# Tuning a nanobody against an alkylmercury lyase

The target is an alkylmercury lyase from Intrasporangiaceae: MNVELLVIPQCPGLDEAARLLRTALNDIGLAQTPFTVEVIDTDERARSRGFAGSPAFVVDGVDLFASAEAAGSMACRVYSTPDGLRNVPAVRDLRQALKEQAAKAAGSDRGHPRSHRPRGV

The starting binder is a nanobody: QVQLVESGGGLVQAGGSLRLSCAASGSISNLNKWGWYRQAPGKQRELVAVIPNGIDPEYADSVEGRSTISSDNAKNTVYLQLSSLKPEDTAVYYCNALMPLHREGGVYIRYWGQGTQVTVSS

Predicted structure:
């Protein structure tokens, strides 16, 4: 599972986005999963990454909050949350998106066995 | 802030060799997982070589057997030696490296160089 946080230079939301991503990964049992901050500093790199704006949360090359809009430019991004438009998503939405993407990866490679279970083995 | 700058590119005849260098400057702490990538016109950027822990380099199939990646920690520099060059090796070559964002680990920032052009003539 390759986890990335994409930002523009001097993104004002970087610190908050990084904390949120660490928290969300910890909350879903992935406390040992590292992630990488990628700075998108040209429009050409934004286009090649399908970058939809800063900050973006990307797992295995997939933007967790993908939109049909505005891919390929160095732009700020807003997220719709219960508290209105914000620089980062709500943590519950990030947790859910991470869980869904992790489940897709497991389903295509190797799933967790459903009947995990006798205790103590 | 960290800047990576590539050098050593240029025009080379097919069958020739060259050595690329990438030096880091700025507020450097612990750069590792050095890599070289390349991008030909109209193509996506692709991996050429990576040295994940200062040892055990990995190479793309297209350059296996004719390239060598190495790093010099004292100079914060990574090198790529290319030999038996082919016209297909024509591209802009980019280096990158990771630096820990915090002492605790688990979050890294990736820095990219601006690129150096390599052109292989037949």
């Amino acid at each position: 599972m390759n986890v990335e946080l994409l930002v523009i230079p001097q993104c004002p939301g970087l610190d908050e986005a990084a904390r949120l991503l660490r928290t969300a990964l910890n909350d879903i049992g992935l406390a040992q999963t590292p992630f990488t901050v990628e700075v998108i500093d040209t429009d050409e790199r934004a286009r090649s990454r399908g970058f939809a704006g800063s900050p973006a949360f990307v797992v295995d090359g997939v933007d967790l909050f993908a939109s049909a809009e505005a891919a390929g430019s160095m732009a700020c991004r807003v997220y719709s949350t219960p508290d209105g438009l914000r620089n980062v998503p709500a943590v519950r939405d990030l947790r859910q998106a991470l869980k869904e993407q992790a489940a897709k990866a497991a389903g295509s490679d190797r799933g967790h066995p459903r009947s995990h279970r006798p205790r103590g083995v | 802030q960290v800047q990576l700058v590539e050098s050593g590119g240029g025009l080379v005849q097919a069958g020739g060799s060259l050595r690329l260098s990438c030096a880091a400057s700025g507020s450097i702490s612990n750069l590792n997982k050095w890599g070289w990538y390349r991008q030909a016109p109209g193509k996506q950027r692709e991996l050429v070589a990576v040295i994940p822990n200062g040892i055990d380099p990995e190479y793309a199939d297209s350059v296996e057997g004719r390239s060598t990646i190495s790093s010099d920690n004292a100079k914060n520099t990574v090198y790529l030696q290319l030999s038996s060059l082919k016209p297909e090796d024509t591209a802009v070559y980019y280096c990158n490296a990771l630096m820990p964002l915090h002492r605790e680990g688990g979050v890294y920032i990736r820095y990219w160089g601006q690129g150096t052009q390599v052109t292989v003539s037949s």

Numbering runs sequentially along each chain, without an antibody scheme. The binder's CDR3 lies along a target strand, making backbone hydrogen bonds to Phe35 and Val37, while the binder's Arg110 and Trp112 meet the target's Glu38. All structures and outcomes here are computed, and none is confirmed by experiment. Each step mutates the parent sequence, meaning the best design so far.

## The middle of CDR3

The binder's Arg103 has no stable contact with the target. Is R103T predicted to enhance binding?

No, predicted binding is essentially unaltered. The pose moves, but threonine finds no lasting partner either, so the parent sequence stays.

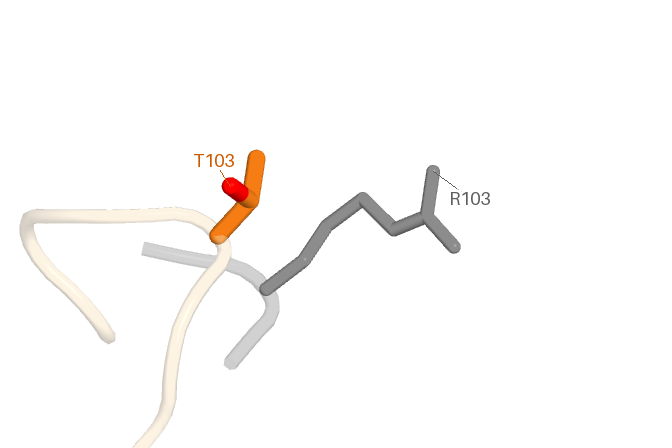
R103T, with no target residue near enough to draw; close-ups show old side chains in gray, new ones in orange and target residues in blue. Each close-up shows one of several predicted models, with close polar atoms joined by dashes; the discussion ignores those that don't recur across predictions.

The binder's Glu104 also lacks a lasting contact. Is the E104L variant modelled as a stronger binder than the parent sequence, or a weaker one?

A stronger one, and it becomes the parent sequence. Leucine rests against Ala18 and Arg19 on a target helix. The alanine methyl and the arginine's hydrocarbon stem probably offer it a small nonpolar patch.

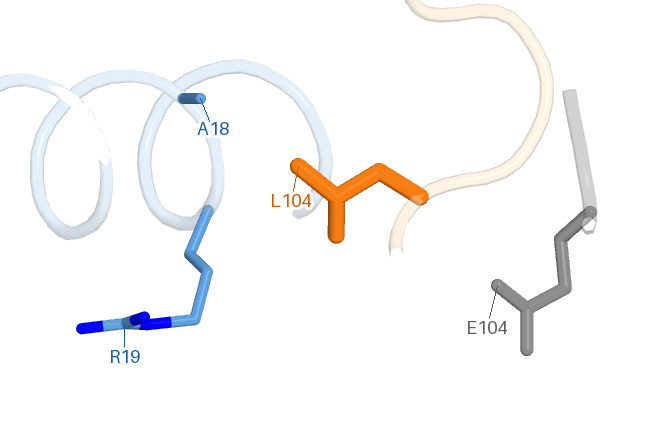
E104L beside target Ala18 and Arg19, with the old binder overlaid on the new pose.

## CDR3 along the target strand

The binder's Leu98 grazes target Thr36, Val107 sits against Phe35, and Tyr108 covers Pro34 while its backbone bonds to Phe35 and Val37. Could L98T+V107I+Y108W give a tighter predicted hold?

No, a far looser one, and the mutations are dropped. No reliable pose emerges. Larger side chains may crowd the strand, but no single mutation can be blamed.

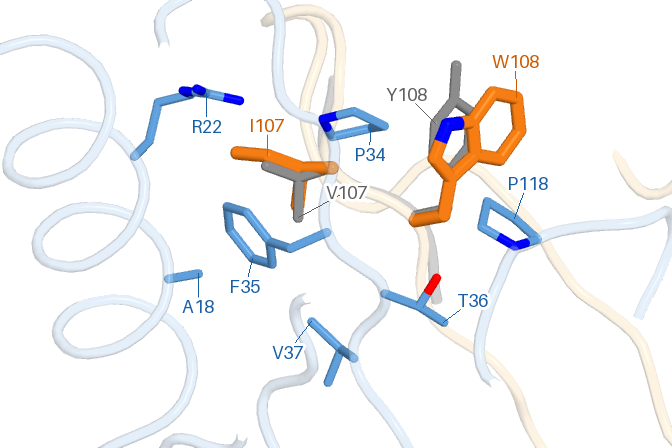
Y108W and V107I with target residues including Pro34, Phe35, Thr36 and Val37.

The binder's Leu104 touches the target helix, Gly106 pairs with the Phe35 backbone, and Arg110 pairs with Val37 and forms a salt bridge to Glu38. What does L104Y+G106R+R110Y do to modelled recognition?

Recognition suffers badly, so the parent sequence stays. The variant cannot be placed with confidence. Tyrosine cannot preserve the salt bridge, though the other mutations may matter as much.

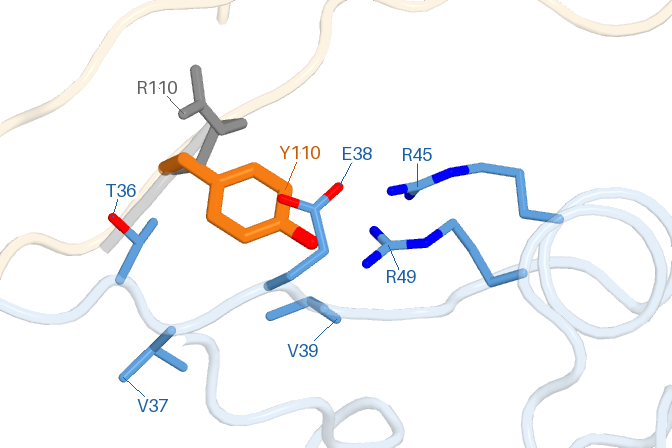
R110Y near target Thr36, Val37 and Glu38, with the variant overlaid on the earlier pose.

Would R110K, which keeps the positive charge facing target Glu38, be expected to compromise the hold?

Unlikely; the predicted hold stays about the same, and lysine is not adopted. It keeps the Val37 backbone bond and trades the salt bridge for a hydrogen bond to the backbone of Val121, the target's last residue. The binder also loses contacts from Gln39 to Glu44, Gly105 to Arg22 and Ile109 to Val37, so gains and losses may cancel.

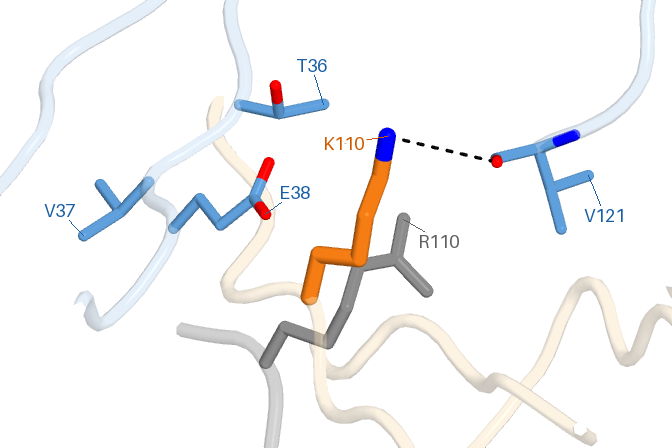
R110K with target Thr36, Val37, Glu38 and Val121.

The binder's Leu101 has no regular partner, the Gly105 backbone bonds to target Arg22, and Ile109 leans on Val37. Does L101H+G105P+I109F enhance predicted binding?

Yes, and all three are carried forward. His101 remains free, Pro105 retains the Arg22 bond, and Phe109 reaches target Leu14 as well as Val37. The binder's Gln39 bond to Glu44 and Arg110 salt bridge disappear. A stiffer loop or broader nonpolar contact could explain the gain, but the credit cannot be divided.

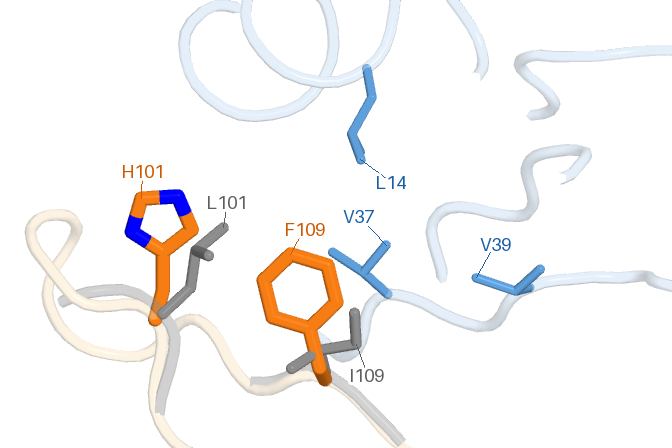
I109F and L101H with target Leu14, Val37 and Val39.

The binder's Leu104 still meets the target helix, while Gly106 and Tyr108 pair with the strand. Is L104F+G106D+Y108S predicted to be stronger or weaker than the parent sequence?

Much weaker, with no dependable pose, and it is discarded. Serine removes the ring that covered target Pro34, which is one possible cause among several.

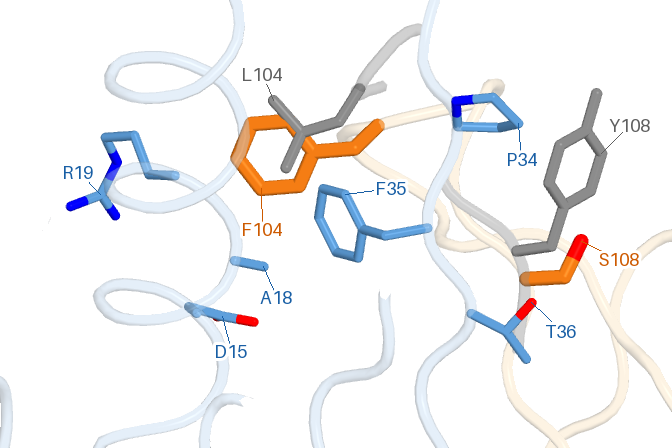
Y108S and L104F with target residues including Ala18, Arg19, Pro34 and Phe35.

The binder's Arg110 now makes only its backbone bond to target Val37. Could R110K tighten the predicted hold in this setting?

Yes, and lysine joins the parent sequence. It keeps that bond, lies against Thr36 and bonds to the Val121 backbone. The binder's Lys33, Tyr37 and Leu47 also engage the target's tail, at Val121 and Pro118. This time there is no salt bridge to surrender, which may explain why the same mutation fares differently.

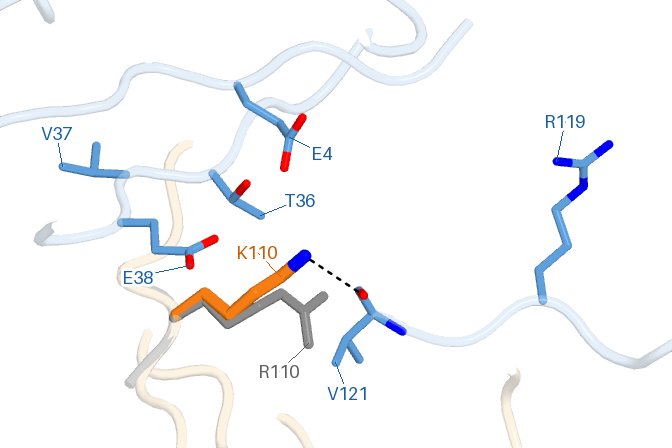
R110K with target residues including Thr36, Val37, Glu38 and Val121.

## CDR3 side chains facing the helix and strand

The binder's Arg103 now lies near target Arg19, a like charge. How does R103T affect modelled recognition?

It looks essentially the same, so arginine stays. Threonine removes the charge pairing but makes no contact, and the tail contacts of the binder's Lys33, Tyr37 and Leu47 lapse. Any relief from repulsion seems small or offset.

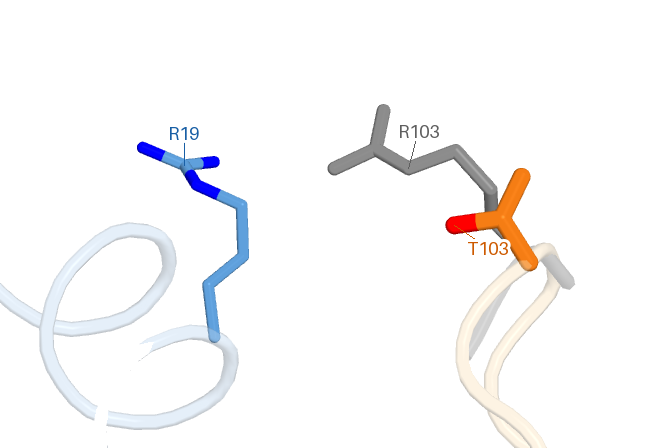
R103T beside target Arg19.

The binder's Tyr108 both covers target Pro34 and pairs with the strand. Would Y108N be expected to compromise the hold?

Yes, the predicted hold loosens, and tyrosine is kept. Asparagine preserves the backbone bonds to Phe35 and Val37 but loses Pro34. This suggests that the ring itself contributes, as aromatic faces often do against proline.

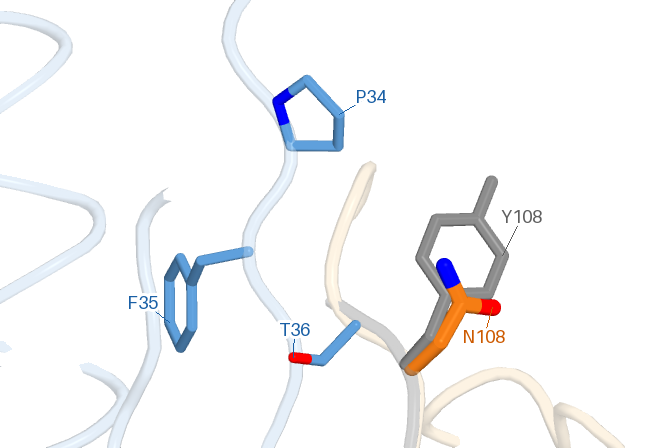
Y108N with target Pro34, Phe35 and Thr36.

The binder's Leu104 rests on target Ala18 and Arg19. Is L104P predicted to enhance binding?

No, predicted binding falls sharply, and leucine stays. There is no trustworthy pose to inspect. Proline has less reach and restricts the backbone, so it may both abandon the helix and distort the loop next to the binder's Pro105.

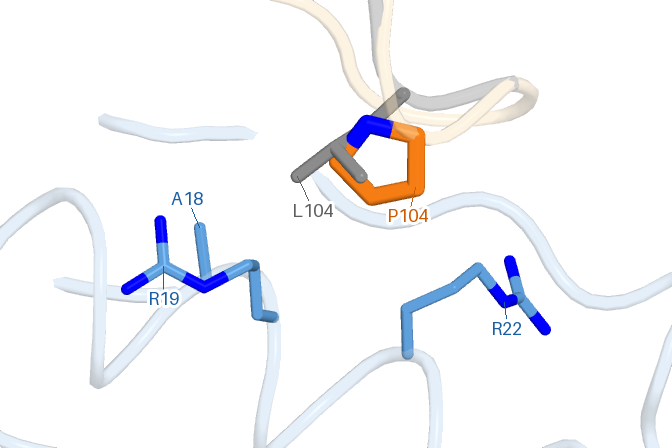
L104P with target Ala18, Arg19 and Arg22.

The binder's Phe109 spans target Leu14 and Val37. Is F109Y modelled as a stronger binder or a weaker one?

Neither; it comes out about equal, and phenylalanine stays. Tyrosine keeps Val37 but loses Leu14, suggesting that the Leu14 contact is not essential.

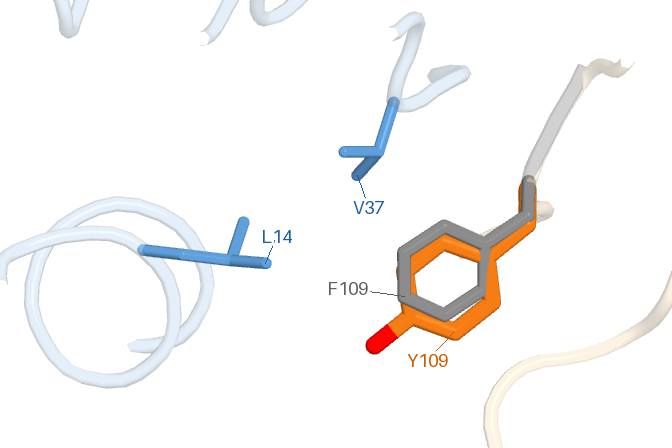
F109Y with target Leu14 and Val37.

The binder's Gly106 offers only a backbone bond to target Phe35. Could G106E give a tighter predicted hold?

Yes, and this becomes the parent sequence. Glu106 keeps that bond, contacts Pro34 and adds a backbone hydrogen bond to Arg22. The binder's Val50 and Asn96 pick up target Val121, while Lys33 leaves it and Trp112 stops packing against Glu38. The added contacts probably drive the gain, although no salt bridge appears. Glycine is evidently not required here.

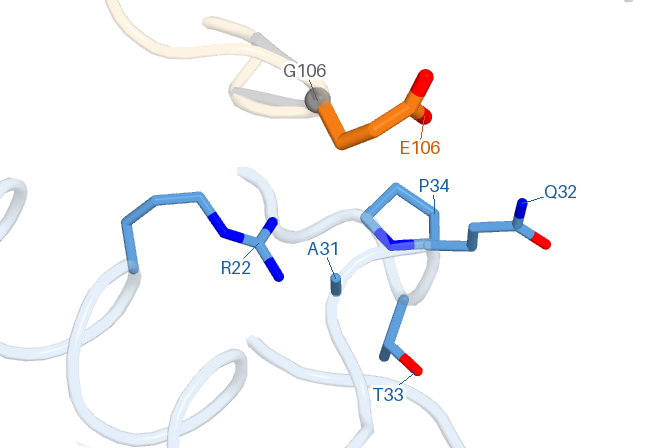
G106E with target Arg22 and the loop from Ala31 to Pro34.

## Binder residues facing the target's tail

The binder's Asn96, at the base of CDR3, touches target Val121 and hydrogen bonds to its backbone. What does N96D do to modelled recognition?

Recognition suffers, so asparagine stays. Aspartate makes no lasting contact, the pose moves, and the binder's Tyr37 and Leu47 lose the tail. Aspartate lacks the amide's hydrogen bond donor and may repel the target's terminal carboxylate.

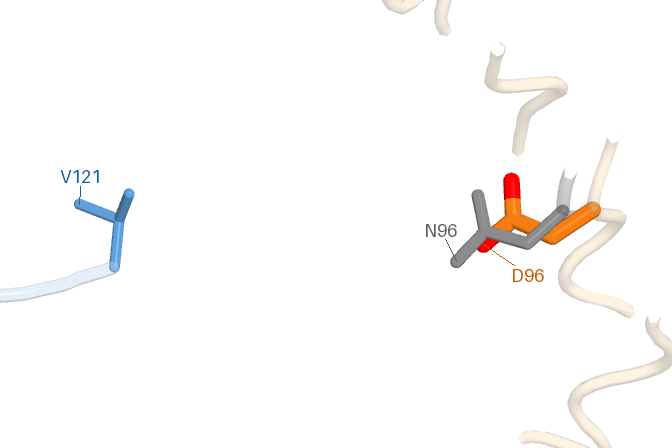
N96D beside target Val121.

The binder's Val50, in CDR2, nestles against target Gly120 and Val121. Would V50W be expected to compromise the hold?

Yes, the predicted hold weakens, and valine is kept. Tryptophan touches Gly120 but loses Val121, probably because its bulk leaves the last residue too little room.

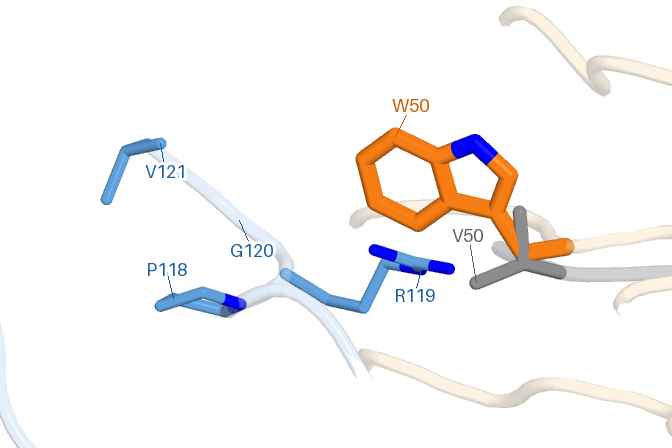
V50W with the target's tail, Pro118 to Val121.

The binder's Gly35, in CDR1, only brushes target Val121. Does G35L enhance predicted binding?

No, it greatly reduces it, and glycine stays. Leucine gains no stable contact, while the binder's Tyr37 and Val50 lose Val121 and Leu47 loses Gly120. Glycine seems to leave space that the tail needs.

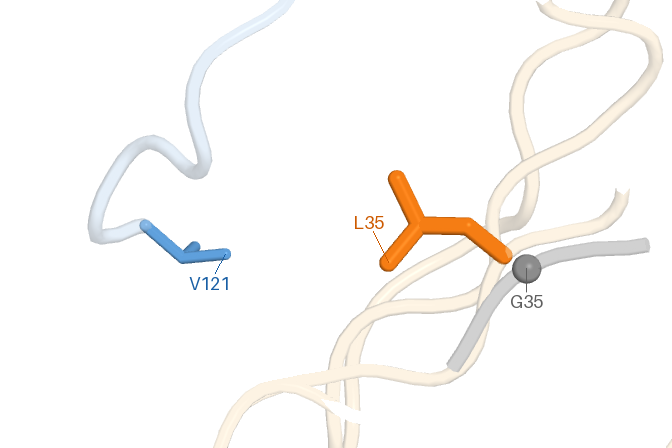
G35L beside target Val121.

## CDR3 across the helix and strand

The binder's Leu104 meets target Ala18 and Arg19, Glu106 links Arg22, Pro34 and Phe35, and Tyr108 covers Pro34 while pairing with the strand. Is L104F+E106Q+Y108R predicted to be stronger or weaker than the parent sequence?

Far weaker, and it is not kept. With no credible pose, contacts cannot explain the result. The lost tyrosine ring is a suspect, given Y108N, but its share is unknown.

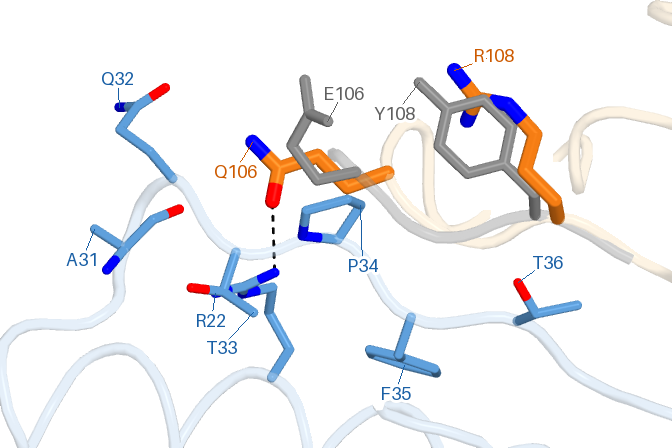
E106Q and Y108R with target residues including Arg22, Pro34, Phe35 and Thr36.

## What this target wants

The best design carries L101H+E104L+G105P+G106E+I109F+R110K. It has a confidently modelled interface and is predicted to bind far better than the start.

Its sequence is: QVQLVESGGGLVQAGGSLRLSCAASGSISNLNKWGWYRQAPGKQRELVAVIPNGIDPEYADSVEGRSTISSDNAKNTVYLQLSSLKPEDTAVYYCNALMPHHRLPEVYFKYWGQGTQVTVSS

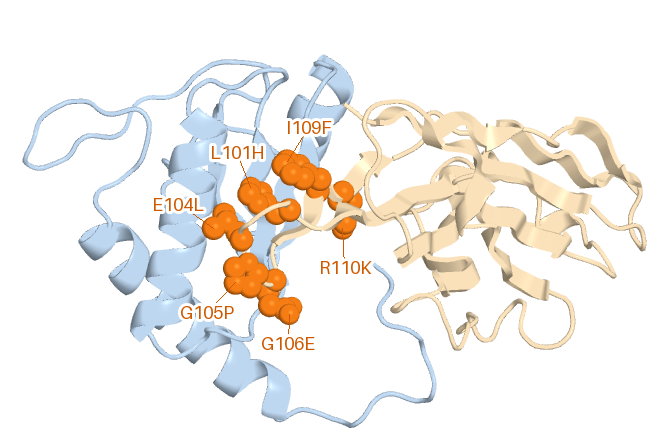
The final complex, with the target in pale blue, the binder in pale orange and side chains that differ from the start as orange spheres.

The predictions favor a CDR3 whose backbone pairs with target Phe35 and Val37 through binder positions 106, 108 and 110. Around that pairing, they favor leucine at 104 against the helix, glutamate over glycine at 106, and an aromatic ring at 108 over Pro34. Phenylalanine and tyrosine serve about equally at 109, as do arginine and threonine at 103. Lysine at 110 helps only in the later background, where arginine has lost its salt bridge.

They also favor room for the target's tail among the binder's Tyr37, Leu47, Val50 and Asn96, with glycine at 35, a compact nonpolar side chain at 50 and a neutral hydrogen bond donor at 96. They disfavor bulk at 35 or 50, negative charge at 96, proline at 104 and loss of the ring at 108. Every variant that changes two or more of positions 104, 106, 107, 108 and 110 at once loses its modelled pose, so these are better explored singly.